# Reading a minibinder interface, swap by swap

Our target is a minor tail protein from Klausavirus, possibly a single domain of it: MKAKREPRTFDFRETYWGHNFSVHGVPTKKNPGKWKRGKFTGWTISTPRPQPGDRMIWQTKLGHIVAKITHVDPYRDPQDMAKVKGRILERVRE

Our starting design is a 68-residue minibinder: QNLNMTKKEMEKFMKSLAKKKHKIQRQLRRIAKSGKKTKKKQKESKKLKEALKFLEDMQKIYQKAYFN

A model of the two together, with the target as the first chain:
């Protein structure tokens, strides 16, 4: 039985050297103009890289999004980059 | 733009982006030279091309700030 690790939160509302991202929706197969509800794919630059279970925050036009990372596919080189997938937990309006 | 960097730090950041691109481009060239077109190599190539596009997009965003 493993102790539960505390998930890390990657706050990308401000980006800078070694701390950056890009995200986009995941298209559906049946309706090409529509996105899978609450899902995202993206890329991160961070040290350490995210792990499944960690969270991301990013700025939107109307506020920000809090999301959970469910899958991480790291790049071998550069070592601070990863492709990520996840789901949106909250859309905060500001 | 979200700029928490001095001009010196921005120059270092831009050089670092170029360095990451060169590492990715080198890996893509290595796959092309191998001659093997396995599904694993095709997936690896696609993943590298996606990273290259991501880095290129970042360079465009930060280039304007660098030249002020």
């Amino acid at each position: 039985m493993k102790a539960k690790r505390e998930p890390r939160t990657f706050d990308f509302r401000e980006t800078y050297w070694g701390h950056n991202f890009s995200v986009h929706g995941v298209p559906t197969k049946k309706n090409p103009g529509k996105w899978k509800r609450g899902k995202f794919t993206g890329w991160t630059i961070s040290t350490p890289r995210p792990q499944p279970g960690d969270r991301m925050i990013w700025q939107t036009k109307l506020g920000h999004i809090v999301a959970k990372i469910t899958h991480v596919d790291p790049y071998r080189d550069p070592q601070d980059m990863a492709k990520v997938k996840g789901r949106i937990l909250e859309r905060v309006r500001e | 733009q979200n700029l928490n960097m001095t001009k010196k730090e921005m120059e270092k950041f831009m050089k670092s982006l170029a360095k990451k691109k060169h590492k990715i481009q080198r890996q893509l060239r290595r796959i092309a030279k191998s001659g093997k077109k396995t599904k694993k190599k095709q997936k690896e190539s696609k993943k590298l091309k996606e990273a290259l596009k991501f880095l290129e997009d970042m360079q465009k965003i930060y280039q304007k700030a660098y030249f002020n």

Let's begin with the site. The target's strands present a largely hydrophobic patch of F21, W43, I45 and M81, with polar residues such as N20, D73 and K83 nearby. One target loop supplies T15 and W17, and another supplies Y75, P78 and the acidic D77 and D80. The binder's first helix meets these loops, while its second crosses the strands and target Y75.

Every structure and outcome here comes from computation, and none from measurement. Each candidate is made from the best design so far, which we'll call the working design, and compared with it.

## 1. E44R+A51V

So, E44R+A51V versus the starting design: the variant is predicted to bind far more weakly. Both swaps are in helix 2, where E44 has no steady partner and A51 rests against target Y75. Afterward, the binder cannot be placed with confidence. Valine may crowd the tyrosine, but this pair can't separate that from the charge reversal. We keep the start.

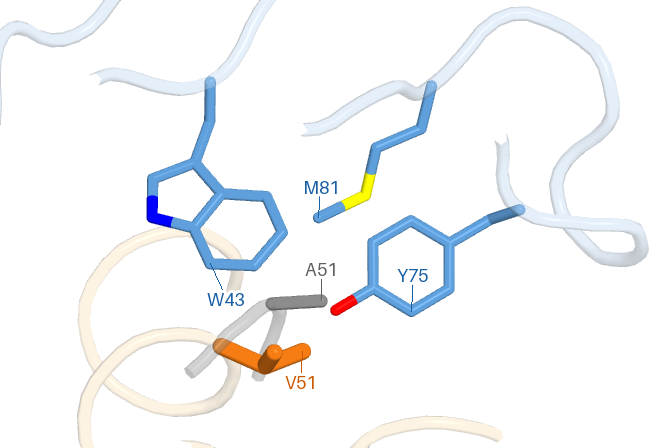
A51V beside target W43, Y75 and M81, with the old side chain in gray, the new one in orange and target residues in blue. These views use one predicted model apiece and draw its polar contacts as dashes; some don't hold up in repeat predictions, and the text doesn't count them.

## 2. S16L+L55K

After S16L+L55K, the binder is expected to bind much more loosely. Beforehand, S16 in helix 1 touches target W17, and L55 in helix 2 lies against target M81. The variant has no reliable pose. Putting a charge into a greasy contact is a plausible cause, though S16L may contribute. Neither swap stays.

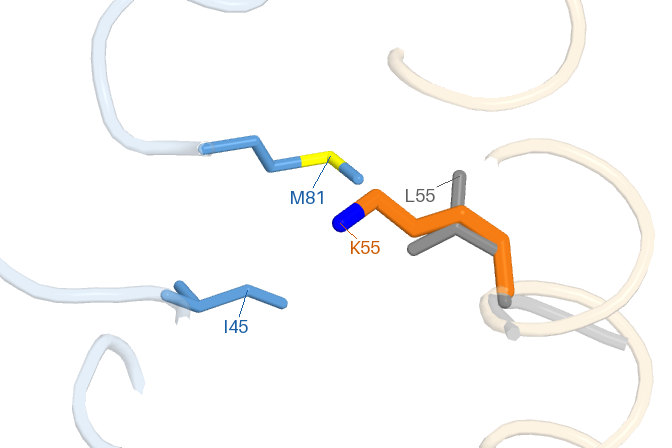
L55K near target I45 and M81, with the variant laid onto the earlier design's pose.

## 3. I24L+L48V

With I24L+L48V, predicted binding falls far below the working design's. Binder I24, in helix 1, normally meets target P78, and L48, in helix 2, meets target Y75. Both stay hydrophobic, yet no convincing complex emerges. Shape may therefore matter at one or both positions, and we drop the pair.

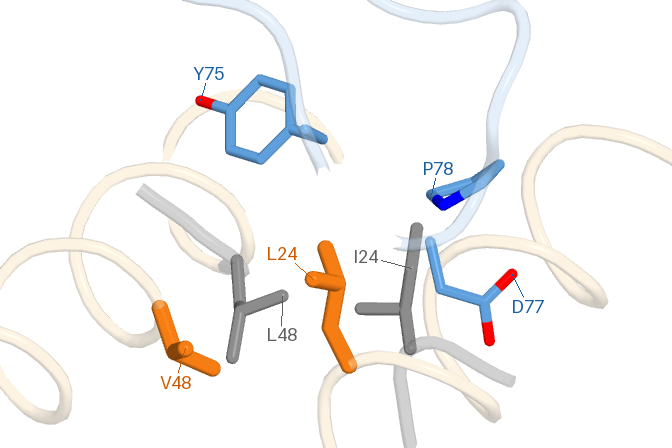
I24L+L48V beside target Y75, D77 and P78.

## 4. M5L+E50Q

As for M5L+E50Q, this binder is modelled as holding the target more loosely. In the binder's opening loop, position 5 loses its faint touch on target Y16 and W17. In helix 2, position 50 still leans on target W43, but its salt bridge to target K83 becomes a hydrogen bond. Losing the charge pair could explain the decline, although neither swap is tested alone. We keep neither.

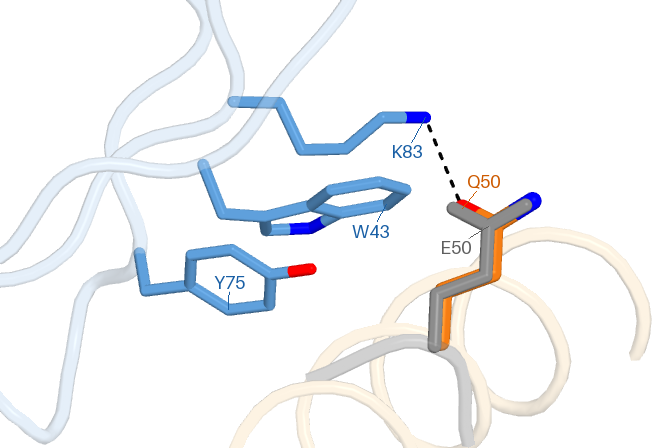
E50Q among target W43, Y75 and K83.

## 5. E44D

So, E44D versus the working design: the variant is computed to bind more weakly. This shortens an acidic side chain in helix 2 that has no steady target contact either way. Elsewhere, binder K12 picks up target W17. The contacts don't explain the loss, and E44 stays.

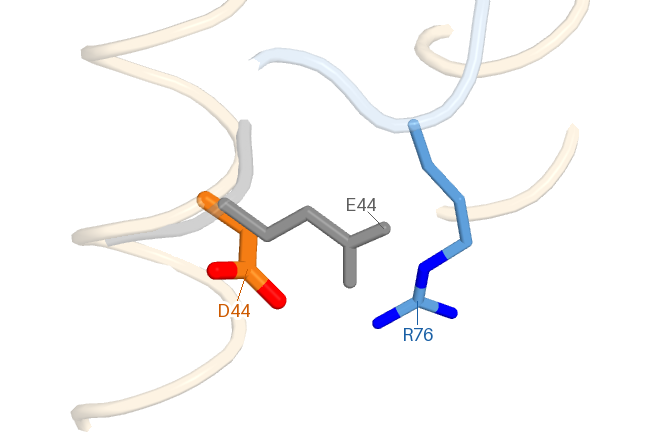
E44D shown with target R76.

## 6. K47F

After K47F, the binder is predicted to bind tighter. In helix 2, the lysine lies against target D73 and Y75, forming a salt bridge with D73 and a hydrogen bond to the backbone of P74. Phenylalanine gives up those polar links, keeps the bond from its own backbone to Y75, and spreads across target D73, P74, Y75 and K83. Broader packing seems to outweigh the lost charge pair here. K47F enters the working design.

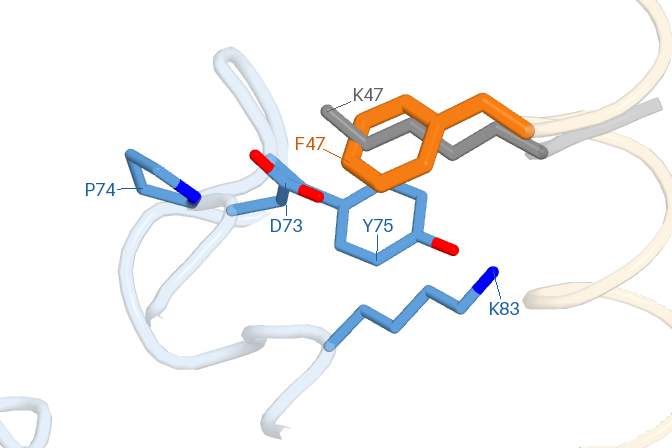
K47F among target D73, P74, Y75 and K83.

## 7. K20R

With K20R, the binder's expected affinity ranks far below the working design's. In helix 1, K20 reaches target I45, P78 and M81 and forms a salt bridge with D80. Arginine retains P78 and the bridge, but loses I45 and M81. That lost hydrophobic contact may be the cost in this particular design. We stay with lysine.

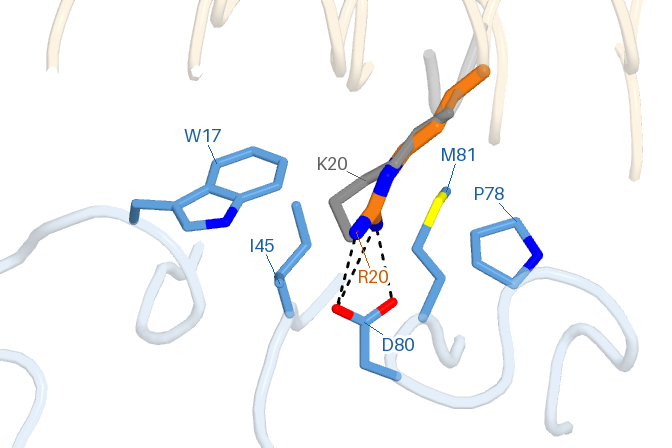
K20R with target W17, I45, P78, D80 and M81.

## 8. K20L+Q27T

Turning to K20L+Q27T, the prediction is much looser binding. Both swaps are in helix 1. Leucine cannot form a salt bridge with target D80, and threonine may be too short for glutamine's hydrogen bond to the backbone of target D77. With no trustworthy pose and both swaps made together, we can't divide the blame. Both are dropped.

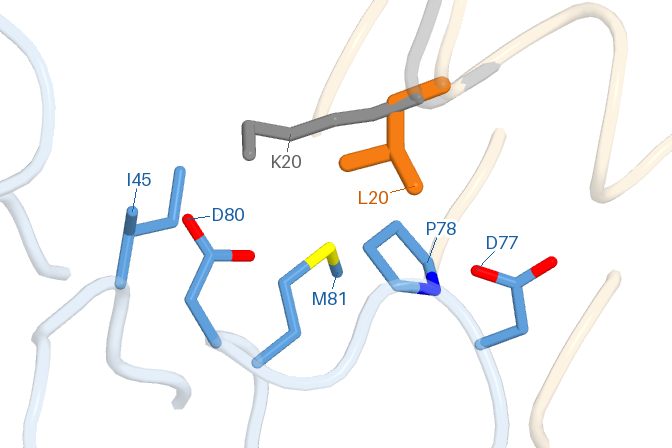
K20L near target I45, D77, P78, D80 and M81, with the variant overlaid on the earlier design's pose.

## 9. Q1S+A51G

So, Q1S+A51G versus the working design: the variant is predicted to bind tighter. The binder's first residue only grazes target T15, before and after. At position 51, alanine's packing against target Y75 gives way to a hydrogen bond from the glycine backbone. Glycine usually costs a helix some stability, but removing the methyl group may let the tyrosine settle closer. That is an inference, since the swaps arrive together. Both carry forward.

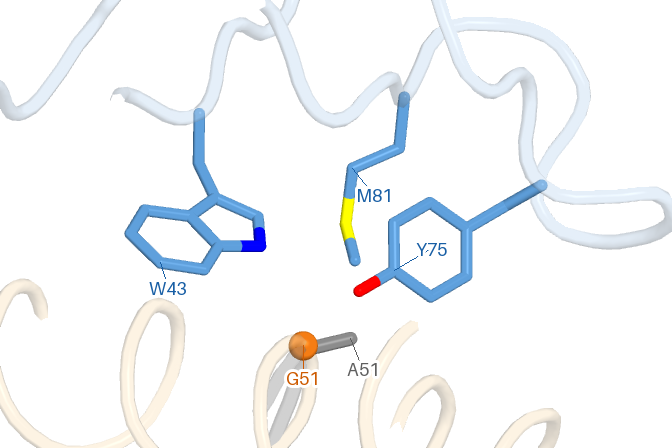
A51G beside target W43, Y75 and M81.

## 10. K20R

After K20R on this updated design, the binder is expected to bind as before. This time arginine preserves lysine's contacts with target I45 and P78, along with the D80 salt bridge. Notice how the same swap can fare differently once other positions have changed. We keep K20.

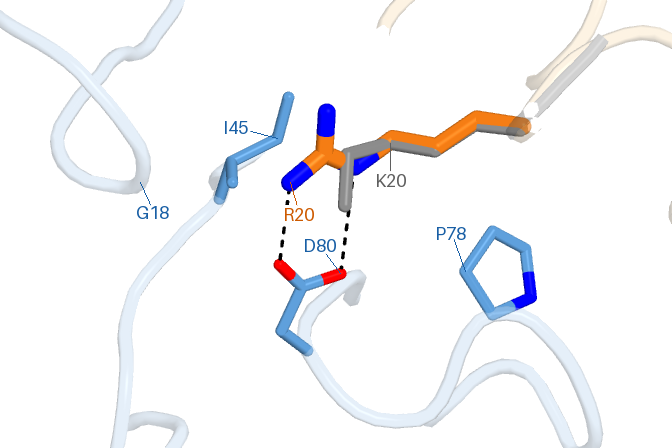
K20R near target G18, I45, P78 and D80.

## 11. G51V

With G51V, computed binding ranks far below the working design's. Glycine's backbone bonds to target Y75, whereas the valine variant finds no dependable pose. Here valine is the only change, which strengthens our suspicion from the first candidate: this spot seems to have room for glycine or alanine, but not a branched side chain. G51 stays.

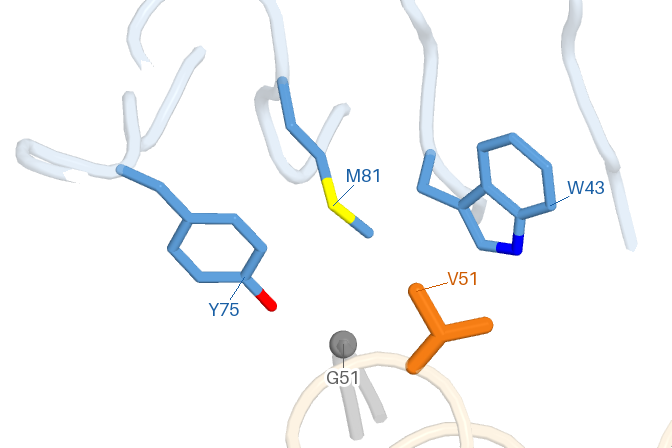
G51V beside target W43, Y75 and M81.

## 12. F47M

As for F47M, it is predicted to bind about as well as the working design. Methionine keeps the packing against target D73 and Y75 and the backbone hydrogen bond, while letting go of target P74 and K83. Apparently a sizeable nonpolar side chain can serve without the ring or its wider reach. We retain F47.

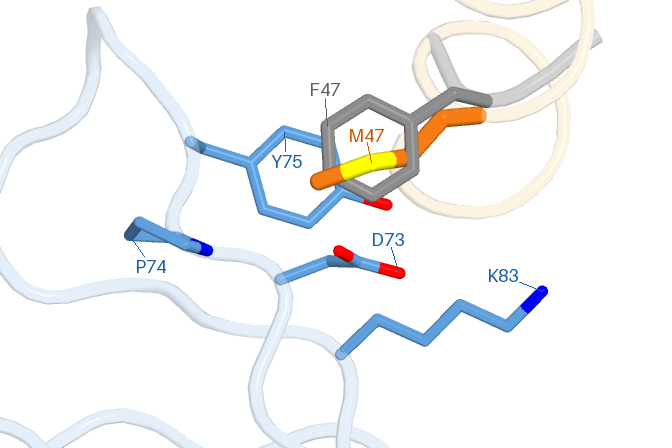
F47M among target D73, P74, Y75 and K83.

## 13. F13V

So, F13V versus the working design: the variant is modelled as binding tighter. This helix 1 position rests against target W17 with either side chain, while binder M58 loses its contact with target I45. The smaller valine might sit more comfortably beside the bulky tryptophan, but the contacts alone don't account for the gain. F13V carries forward.

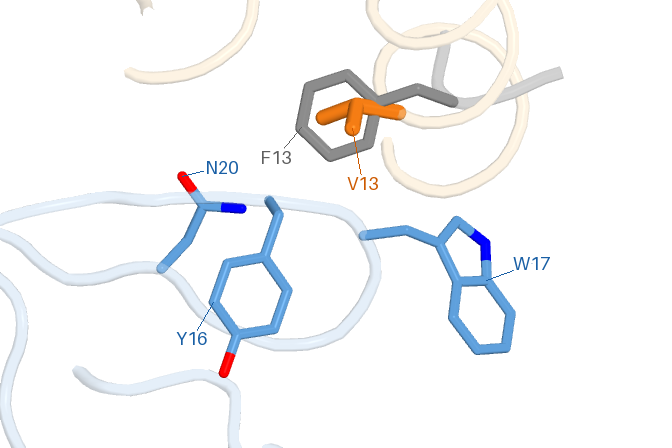
F13V near target Y16, W17 and N20.

## 14. K20R+F67Y

After K20R+F67Y, predicted binding is about unchanged. Arginine again keeps target I45, P78 and D80, and position 67, at the end of helix 2, makes no lasting contact with either ring. Elsewhere, binder K23 gains target P78, and binder Y62 stops packing against target N20. Neither swap is adopted.

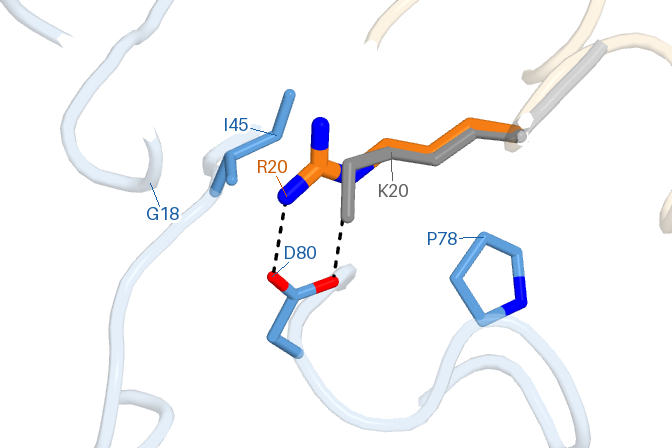
K20R with target G18, I45, P78 and D80.

## 15. L17V

With L17V, the binder is expected to rank alongside the working design. In helix 1, leucine only brushes target I45, so the shorter valine probably has little to lose by withdrawing. Binder M58 regains target I45, while binder Y62 loses its packing against target N20. We keep L17.

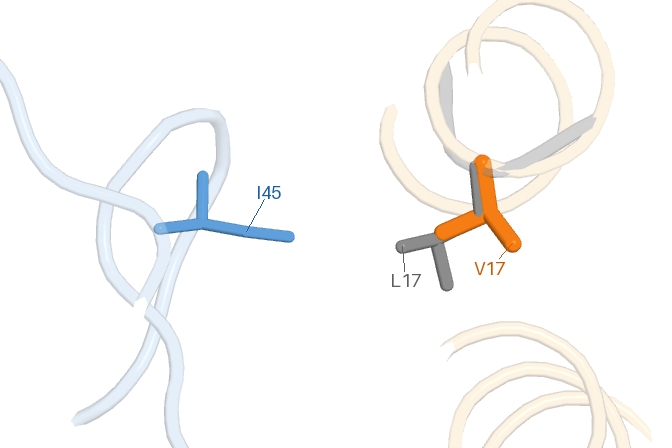
L17V shown with target I45.

## 16. K20D

Now K20D: this binder is computed to hold the target about as tightly as the working design. Aspartate still touches target P78, but loses I45 and replaces the D80 salt bridge with a like charge nearby. We would normally expect a penalty, and the contacts don't explain its absence. The bridge seems dispensable in this design, though K20 remains.

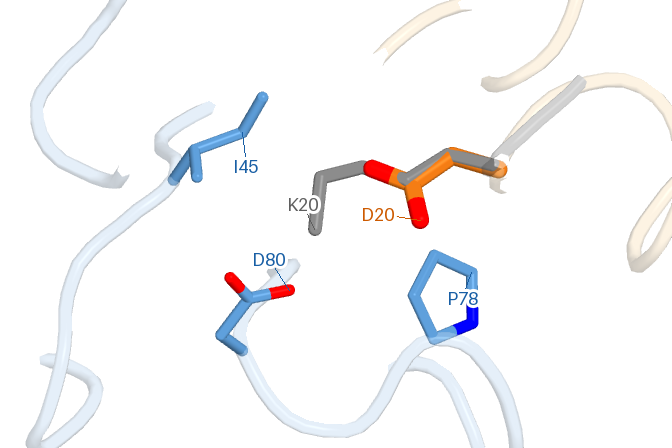
K20D near target I45, P78 and D80.

## 17. L3I

So, L3I versus the working design: they are predicted to bind about equally. Either residue, in the binder's opening loop, just skims target T15. Binder N2 gains backbone-to-backbone hydrogen bonds with target R13 and T15, and binder M5 settles against target Y16. These extra contacts bring no evident benefit, and L3 stays.

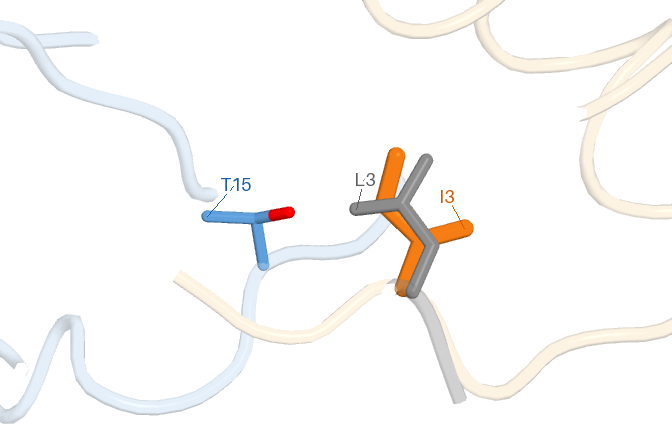
L3I beside target T15.

## 18. S16D+F47K

After S16D+F47K, the binder is expected to bind much as before. Aspartate presses on target W17, which serine now only grazes, but brings its charge near target D80. Lysine trades the ring's broader packing for its old links to target D73 and P74. Elsewhere, binder M5 gains target Y16, and binder I24 loses target Y75. Why does undoing K47F cost nothing obvious? S16D may compensate, or the intervening swaps may have changed what position 47 contributes. We adopt neither.

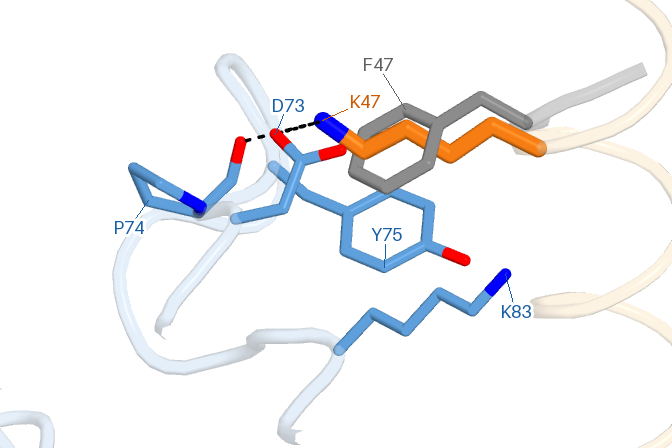
F47K among target D73, P74, Y75 and K83.

## The final design and what this target wants

The best design overall carries Q1S+F13V+K47F+A51G and is predicted to bind far better than the start, with a confidently modelled interface: SNLNMTKKEMEKVMKSLAKKKHKIQRQLRRIAKSGKKTKKKQKESKFLKEGLKFLEDMQKIYQKAYFN

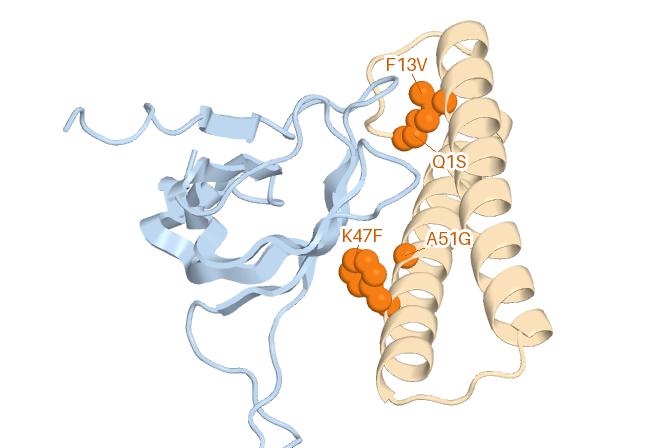
The whole final complex, with the target in pale blue, the binder in pale orange and side chains that differ from the start as orange spheres.

The predictions favor a close fit around target Y75. That means a tiny residue at binder position 51, with glycine in the best design, and a large nonpolar one at 47, phenylalanine or methionine, although lysine keeps pace when paired with S16D. Against target W17, they favor valine over phenylalanine at binder position 13.

Further support comes from binder F54, L55 and M58 on the hydrophobic strands, E50 pairing with target K83, and Y62 hydrogen bonding to target T15 and N20. Binder K23, I24 and Q27 hold the target loop around D77 and P78. None of these is changed alone, so their individual importance is inferred. Binder position 20 depends on context: arginine fares very badly in an earlier design, yet later designs tolerate it and even aspartate.

Above all, the predictions argue against valine at 51. They also disfavor E44D, for unclear reasons. More tentatively, because the evidence comes from paired swaps, they discourage adding a charge at 55, removing the charge at 50, shortening Q27, or reshaping the hydrophobic side chains at 24 and 48.